# Side-chain substitutions in a minibinder against a Bursaphelenchus protein

The target is a peptidase S8 pro-domain domain-containing protein from Bursaphelenchus.

Target sequence: MADQVTLKLKEADDNKAKEVAELYGFEVKGESFMESHYFLHYSNPSLTVEQKQTQLEQLNSDPFVHWAKSTSPKSV

Starting binder sequence: DEEDELIDALIEALLKAENKEEIEDRIMDFRTEYDLYAFRKLMRKIRRLLRNGRNPDKLEEILKFVERIYKAFIEFEEEYQQ

Modelled complex:
């Protein structure tokens, strides 16, 4: 199952979103859906749950990131 | 039930929000704990309040944000999820 992550940067910057995502092992999917907000996927879907959580924590530590959260689909 | 109470509390918090960023953050926090079915329930409750003429300007603004976020997640699931 592909895990969805939502990224909010401190400022809207599409190029920064791609750079930050790539740096921490994510890929930006689509365009910004709301100012400063982006959908991400893990670049490597074969990671363990623990490895995915570690990468998410590292992303959250980036100085350009306001927050990043798991928003995986939970409905049918 | 407990989900309904949490949705009612969210609506109250959104009505008290001071700026656009607080509204967005509260809706996104809700998304991290609840699924898109809960978003449909949230939208139904807001629409009911609007039909009853309560806080129309603020609730219309809130509904626009909730609808935008809901649509984005639905489209993303259709486009990029397997």
């Amino acid at each position: 199952m592909a895990d969805q992550v939502t990224l909010k940067l401190k400022e809207a910057d599409d190029n920064k979103a791609k750079e930050v995502a790539e740096l921490y092992g994510f890929e930006v999917k689509g365009e910004s859906f709301m100012e400063s907000h982006y959908f991400l996927h893990y670049s490597n879907p074969s990671l363990t749950v623990e490895q995915k959580q570690t990468q998410l924590e590292q992303l959250n530590s980036d100085p350009f990131v306001h927050w990043a959260k798991s928003t995986s689909p939970k409905s049918v | 039930d407990e989900e309904d109470e949490l949705i009612d509390a969210l609506i109250e918090a959104l009505l008290k929000a001071e700026n656009k960023e607080e509204i967005e953050d509260r809706i996104m926090d809700f998304r991290t704990e609840y699924d898109l079915y809960a978003f449909r329930k949230l939208m139904r409750k807001i629409r009911r309040l609007l039909r009853n003429g309560r806080n129309p300007d603020k609730l219309e603004e809130i509904l626009k944000f909730v609808e935008r976020i809901y649509k984005a997640f639905i489209e993303f699931e259709e486009e990029y999820q397997q």

Every structure and binding outcome described here comes from computational prediction, not from measurement.

## Step 1: E24L/F73Y

With E24L/F73Y, the binder was predicted to bind far more weakly than the starting design. Binder E24 had lain against target M34, and binder F73 against target Q4, F39 and T71. The variant could not be placed reliably, so its contacts are unknown. Either the lost charge or a hydroxyl added to a packed ring could have been responsible.

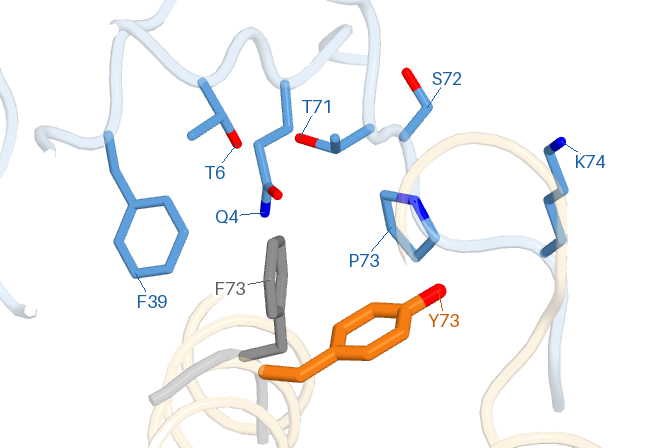
F73Y laid onto the earlier pose near target Q4, F39 and T71, with the old side chain gray, the new one orange and target residues blue. These views use one predicted model apiece and draw its polar contacts as dashes; a bond that most other predictions lack is treated as absent in the text.

## Step 2: E21S

E21S improved the modelled interface and became the running best. On binder helix 2, a salt bridge from E21 to target K8 gave way to a hydrogen bond from serine. Binder E24 took up the salt bridge and packed against target H37, while binder D25 gained a hydrogen bond to target H66. The shorter side chain may have let its acidic neighbours settle around the lysine.

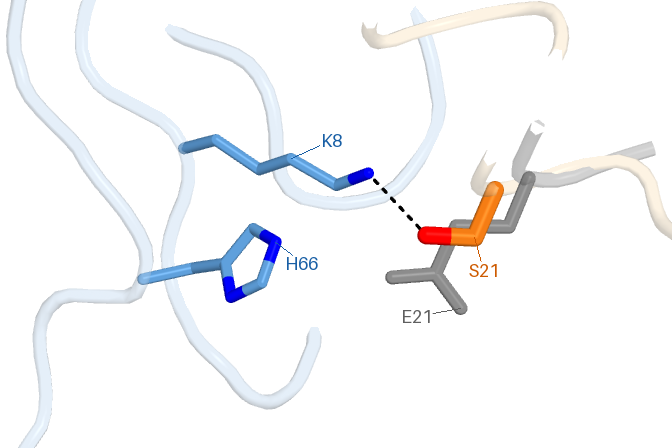
E21S with target K8 and H66.

## Step 3: L6A/T32L/A72G/F76Y

The L6A/T32L/A72G/F76Y variant was predicted to bind more tightly, and all four substitutions were carried forward. Binder T32 had packed on target K69; leucine also reached target W67 and T71, and its backbone hydrogen-bonded to that of target S72. On helix 4, Y76 gave up target K29 but kept Q4, F39 and H41, adding a hydrogen bond to the histidine.

Binder G72 only grazed target F33 and F39, where alanine had packed, and position 6 stayed outside the interface. Binder M28 and F73 gained target F33, while binder R31 and F73 lost target T71. The longer leucine and the new hydroxyl plausibly helped, but neither was tested alone.

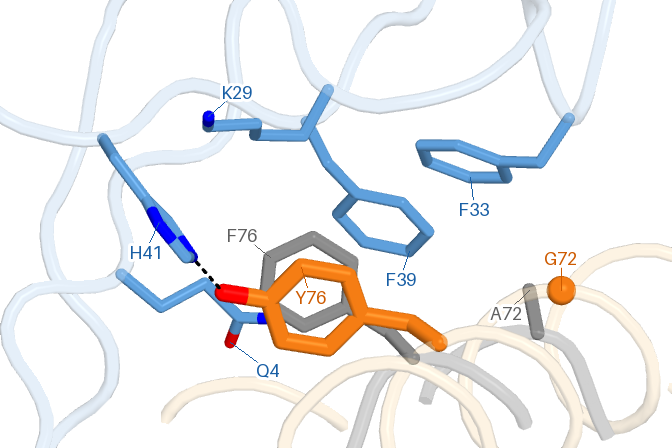
F76Y and A72G with target Q4, K29, F33, F39 and H41.

## Step 4: L32I/I62V/F65I/R68K

The modelled interface deteriorated with L32I/I62V/F65I/R68K, and the set was dropped. Binder I32 kept target K69 but lost the packing on W67 and T71 and the backbone bond to S72. On helix 4, position 62 remained out of contact, position 65 still brushed target M34, and K68 packed on it as arginine had. The clearest change was thus at 32, where branching close to the backbone may have fitted poorly.

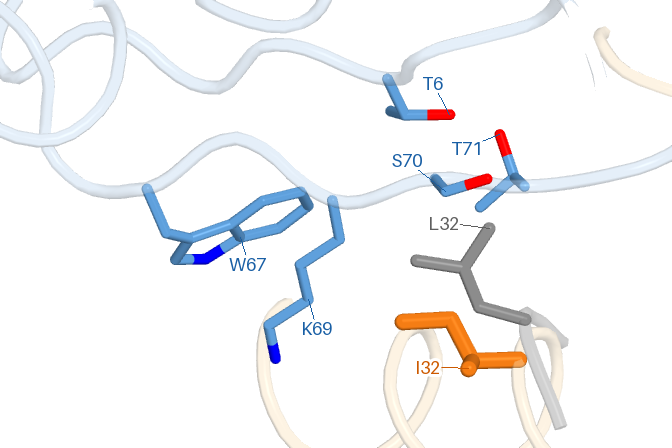
L32I with target T6, W67, K69 and T71.

## Step 5: D35Y

D35Y alone led to much weaker predicted binding than the running best. In the binder loop after helix 2, aspartate had only skimmed target S75, whereas tyrosine packed against it. Binder E77 and Y80 gained contacts with target P73 and G30, but binder L32 lost its backbone bond to target S72, F73 lost target F33, and Y80 lost target H41. The bulky ring seems to have made its contact at the expense of the wider fit.

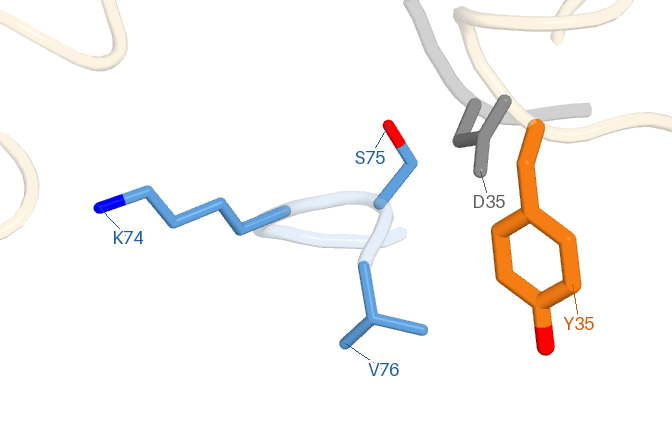
D35Y with target K74, S75 and V76.

## Step 6: Y37R/E77Y

Y37R/E77Y was predicted to bind more tightly and became the running best. Position 37, on binder helix 3, made no lasting target contact before or after. On helix 4, Y77 lightly touched target T71, S75 and V76, where glutamate had held no stable contact, and binder Y80 lost its packing on target H41. These small changes do not explain the gain well.

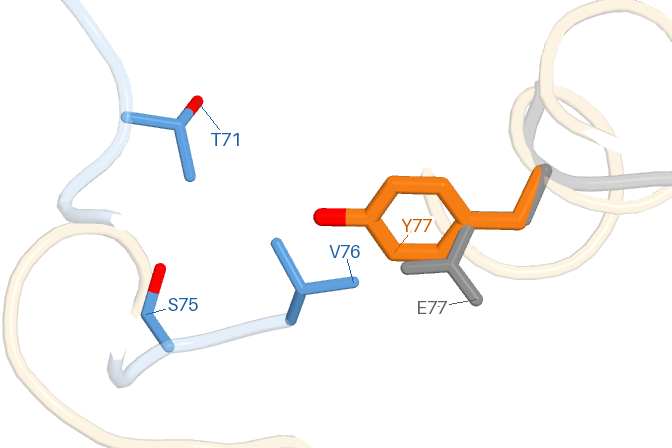
E77Y with target T71, S75 and V76.

## Step 7: L36A/F73Y

Predicted binding was far weaker for L36A/F73Y. Binder L36 had made only glancing contact with target S75, while binder F73 had sat against target F33 and F39. No dependable binding pose emerged. This repeat of F73Y suggested that a hydroxyl is unwelcome among these aromatic rings, although it again came with another substitution.

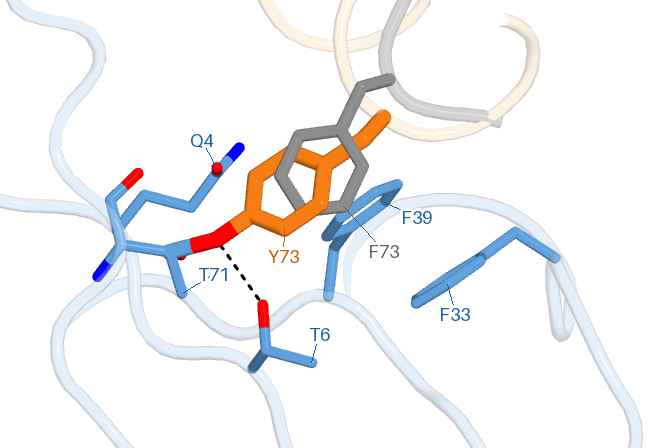
F73Y with target Q4, F33, F39 and T71.

## Step 8: Y34T/G72I

With Y34T/G72I, the modelled interface deteriorated sharply. Binder I72 packed on target F33 and F39, which glycine had hardly reached. In the binder loop, T34 made a backbone hydrogen bond to target S72, replacing tyrosine's faint contact with S75. Binder L32 and Y77 also gained contacts, but S21 lost its bond to target K8, and E24 lost target M34 and H37. Filling the space at 72 may have pushed helix 2 out of position.

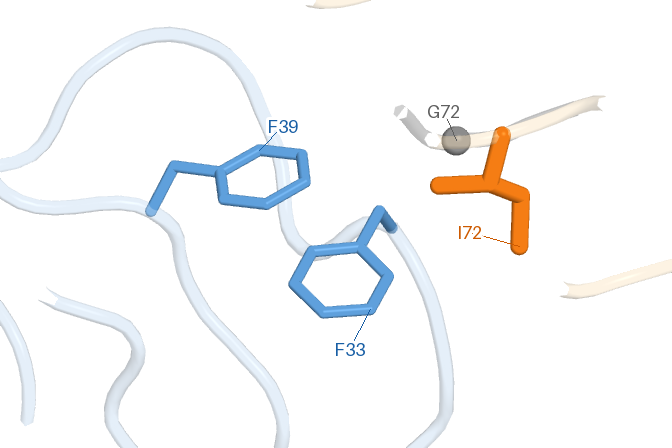
G72I with target F33 and F39.

## Step 9: D35A/R68K/G72F/Q81H

The D35A/R68K/G72F/Q81H variant was predicted to bind much more weakly. In the running best, binder D35 rested on target S75 and R68 on target M34, while G72 and Q81 were only marginally in contact. The variant's placement was too uncertain to interpret. Crowding by a ring at 72 was one possible cause among several.

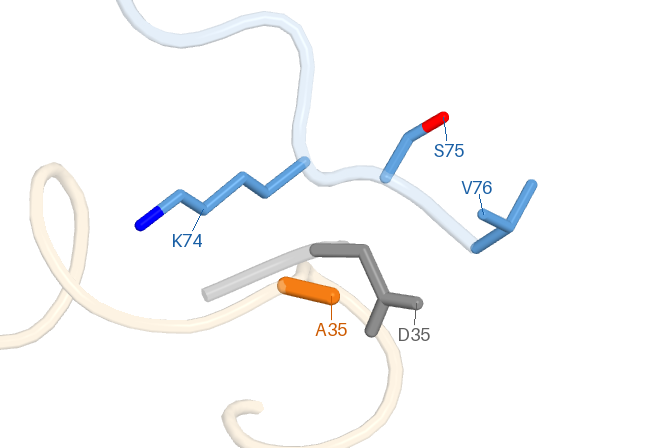
D35A with target K74, S75 and V76.

## Step 10: F65L

F65L by itself caused a large deterioration in the modelled interface. Binder F65 had packed against target M34, which leucine scarcely reached. Binder M28 and F73 both lost target F33, despite new contacts from binder R31 to the target S72 backbone and from Y77 to target P73. Aromatic rings pair well with methionine, and this one probably helped seat the neighbouring hydrophobic residues, a role isoleucine may also have filled poorly in step 4.

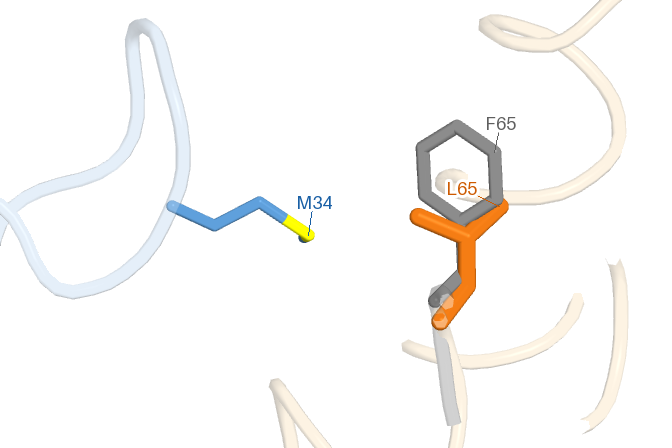
F65L with target M34.

## Step 11: L36F/R68M

L36F/R68M was predicted to bind far more weakly. Binder L36 had lain at the fringe near target S75, and binder R68 against target M34. Although methionine could in principle mimic arginine's aliphatic stem, the variant found no credible pose, leaving the effects of the larger ring and the lost charge unresolved.

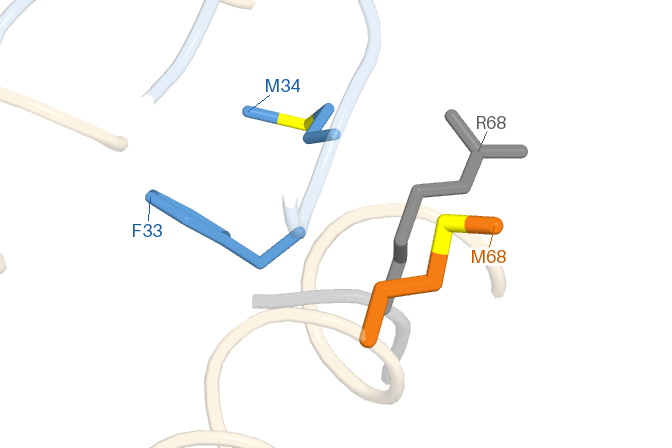
R68M laid onto the earlier pose, with target F33 and M34.

## Step 12: D25L/R31T/D35I/Y76Q

The modelled interface deteriorated greatly under D25L/R31T/D35I/Y76Q. Binder D25 had formed a salt bridge with target K8 and hydrogen bonds with H66 and W67, none of which a leucine side chain can make. Binder R31 had bonded to the backbone of target S75, D35 had packed on that serine, and Y76 had covered target Q4, F39 and H41. With so much altered and no trustworthy pose, no single cause could be identified.

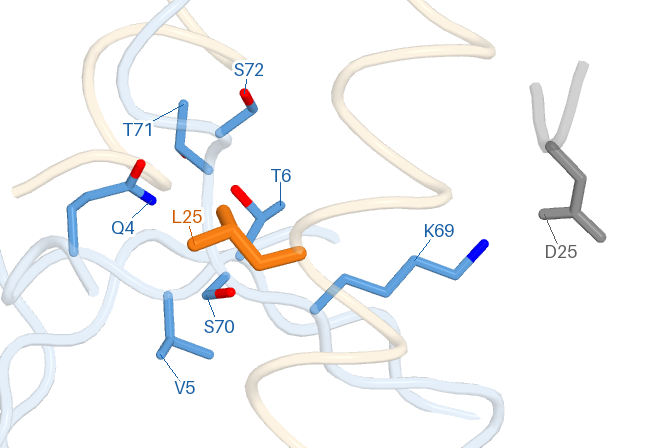
D25L laid onto the earlier pose, with target T6, K69 and T71.

## Step 13: E24D/D25N

Predicted binding became much weaker with E24D/D25N. The shorter binder D24 kept target M34 but lost H37 and the salt bridge to K8. Neutral N25 made only a hydrogen bond to that lysine, losing target H66 and W67. Binder S21, M28 and F65 also lost contacts, while Y77 gained target P73. Both reach and charge appeared to matter around target K8, even with such conservative substitutions.

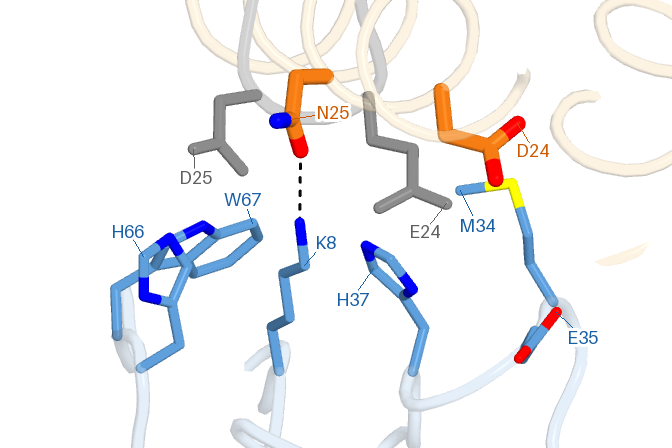
E24D and D25N with target K8, M34, H37, H66 and W67.

## Step 14: R31D/Y34F/D35E/L36Q

For R31D/Y34F/D35E/L36Q, the prediction was far weaker binding. All four binder positions had touched target S75, with R31 hydrogen-bonding to its backbone, and none stayed in steady contact with the target. Binder F73 also lost target F33. Aspartate cannot donate hydrogen bonds as arginine does, which may have contributed to the release of the target's C-terminal end.

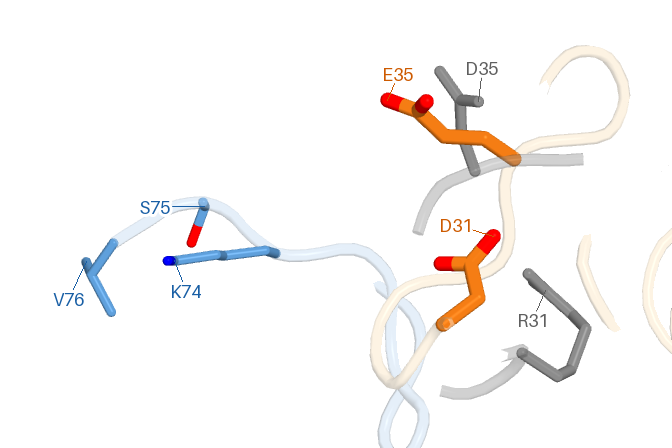
D35E and R31D with target K74, S75 and V76.

## Step 15: G72H/F73W

G72H/F73W made the modelled interface much worse. Binder G72 had sat just within reach of target F33 and F39, with binder F73 packed against both. The variant had no well-defined pose, so crowding could only be inferred, but enlarging adjacent residues on a closely fitted helix could readily cause it.

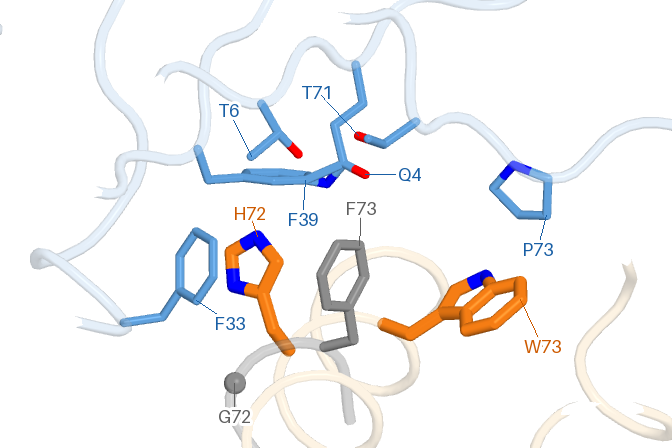
F73W and G72H with target F33, F39 and T71.

## Step 16: D25E/L32V

The D25E/L32V variant was predicted to bind much more weakly. Binder E25 kept its charge but lost the bonds to target K8, H66 and W67, merely packing on the tryptophan. Binder V32 retained target K69 but lost T71, and a backbone bond to target K74 replaced those to S72 and S75. Despite some gains elsewhere, binder M28 and F73 lost target F33. Side-chain length and shape therefore seemed important, though the two effects could not be separated.

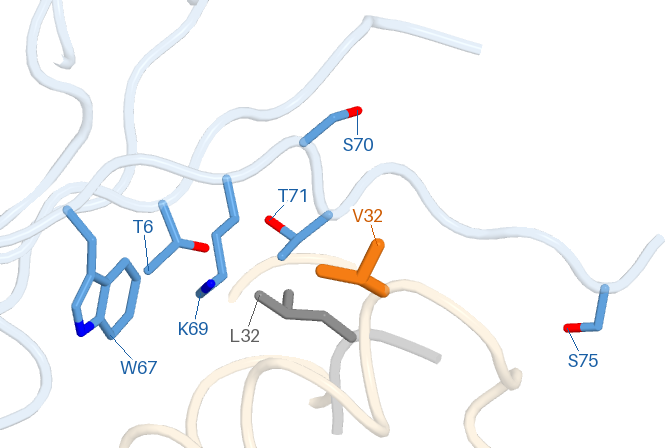
L32V with target W67, K69, T71 and S75.

## The best design

The design from step 6 was the best overall. It carried L6A/E21S/T32L/Y37R/A72G/F76Y/E77Y and was predicted to bind far more tightly than the starting design, with a well-defined modelled interface.

Final binder sequence: DEEDEAIDALIEALLKAENKSEIEDRIMDFRLEYDLRAFRKLMRKIRRLLRNGRNPDKLEEILKFVERIYKGFIEYYEEYQQ

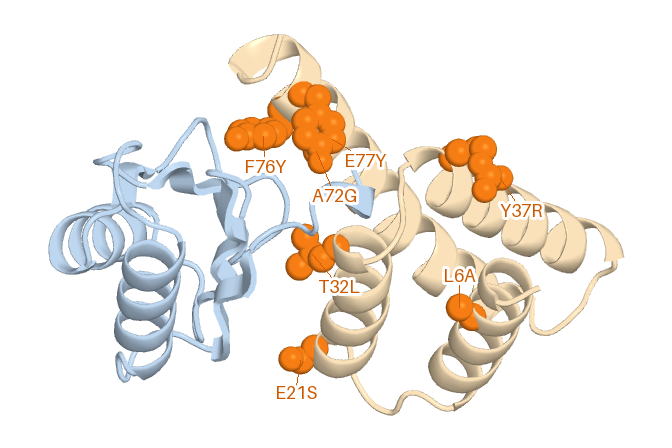
The whole final complex, with the target pale blue, the binder pale orange and side chains that differ from the start as orange spheres.

## What this target wants from a binder

On binder helix 2, the predictions favor a small polar serine at 21, glutamate at 24 and aspartate at 25, gathered around target K8. Binder M28 covers target T6, F33 and W67, and D29 pairs with target K69, though neither was varied. Leucine at 32 appears to suit target K69 and T71 better than the β-branched threonine, isoleucine or valine. Binder R31, the L32 backbone and D35 hold target S75.

On helix 4, the predictions favor phenylalanine at 65, joining R68 and I69 around target M34, and phenylalanine at 73 against target F33 and F39, with glycine beside it at 72. Binder Y76 offers both a ring and a hydrogen bond to target H41, and Y80 meets target K29 and G30.

The clearest things to avoid, each tested alone, are tyrosine at 35 and leucine at 65. Combined substitutions also argue against bulk at 72, a larger or more polar ring at 73, and changes of length or charge at 24 and 25. In these models, a new local contact was not worth disturbing the fit around target K8, F33 and M34.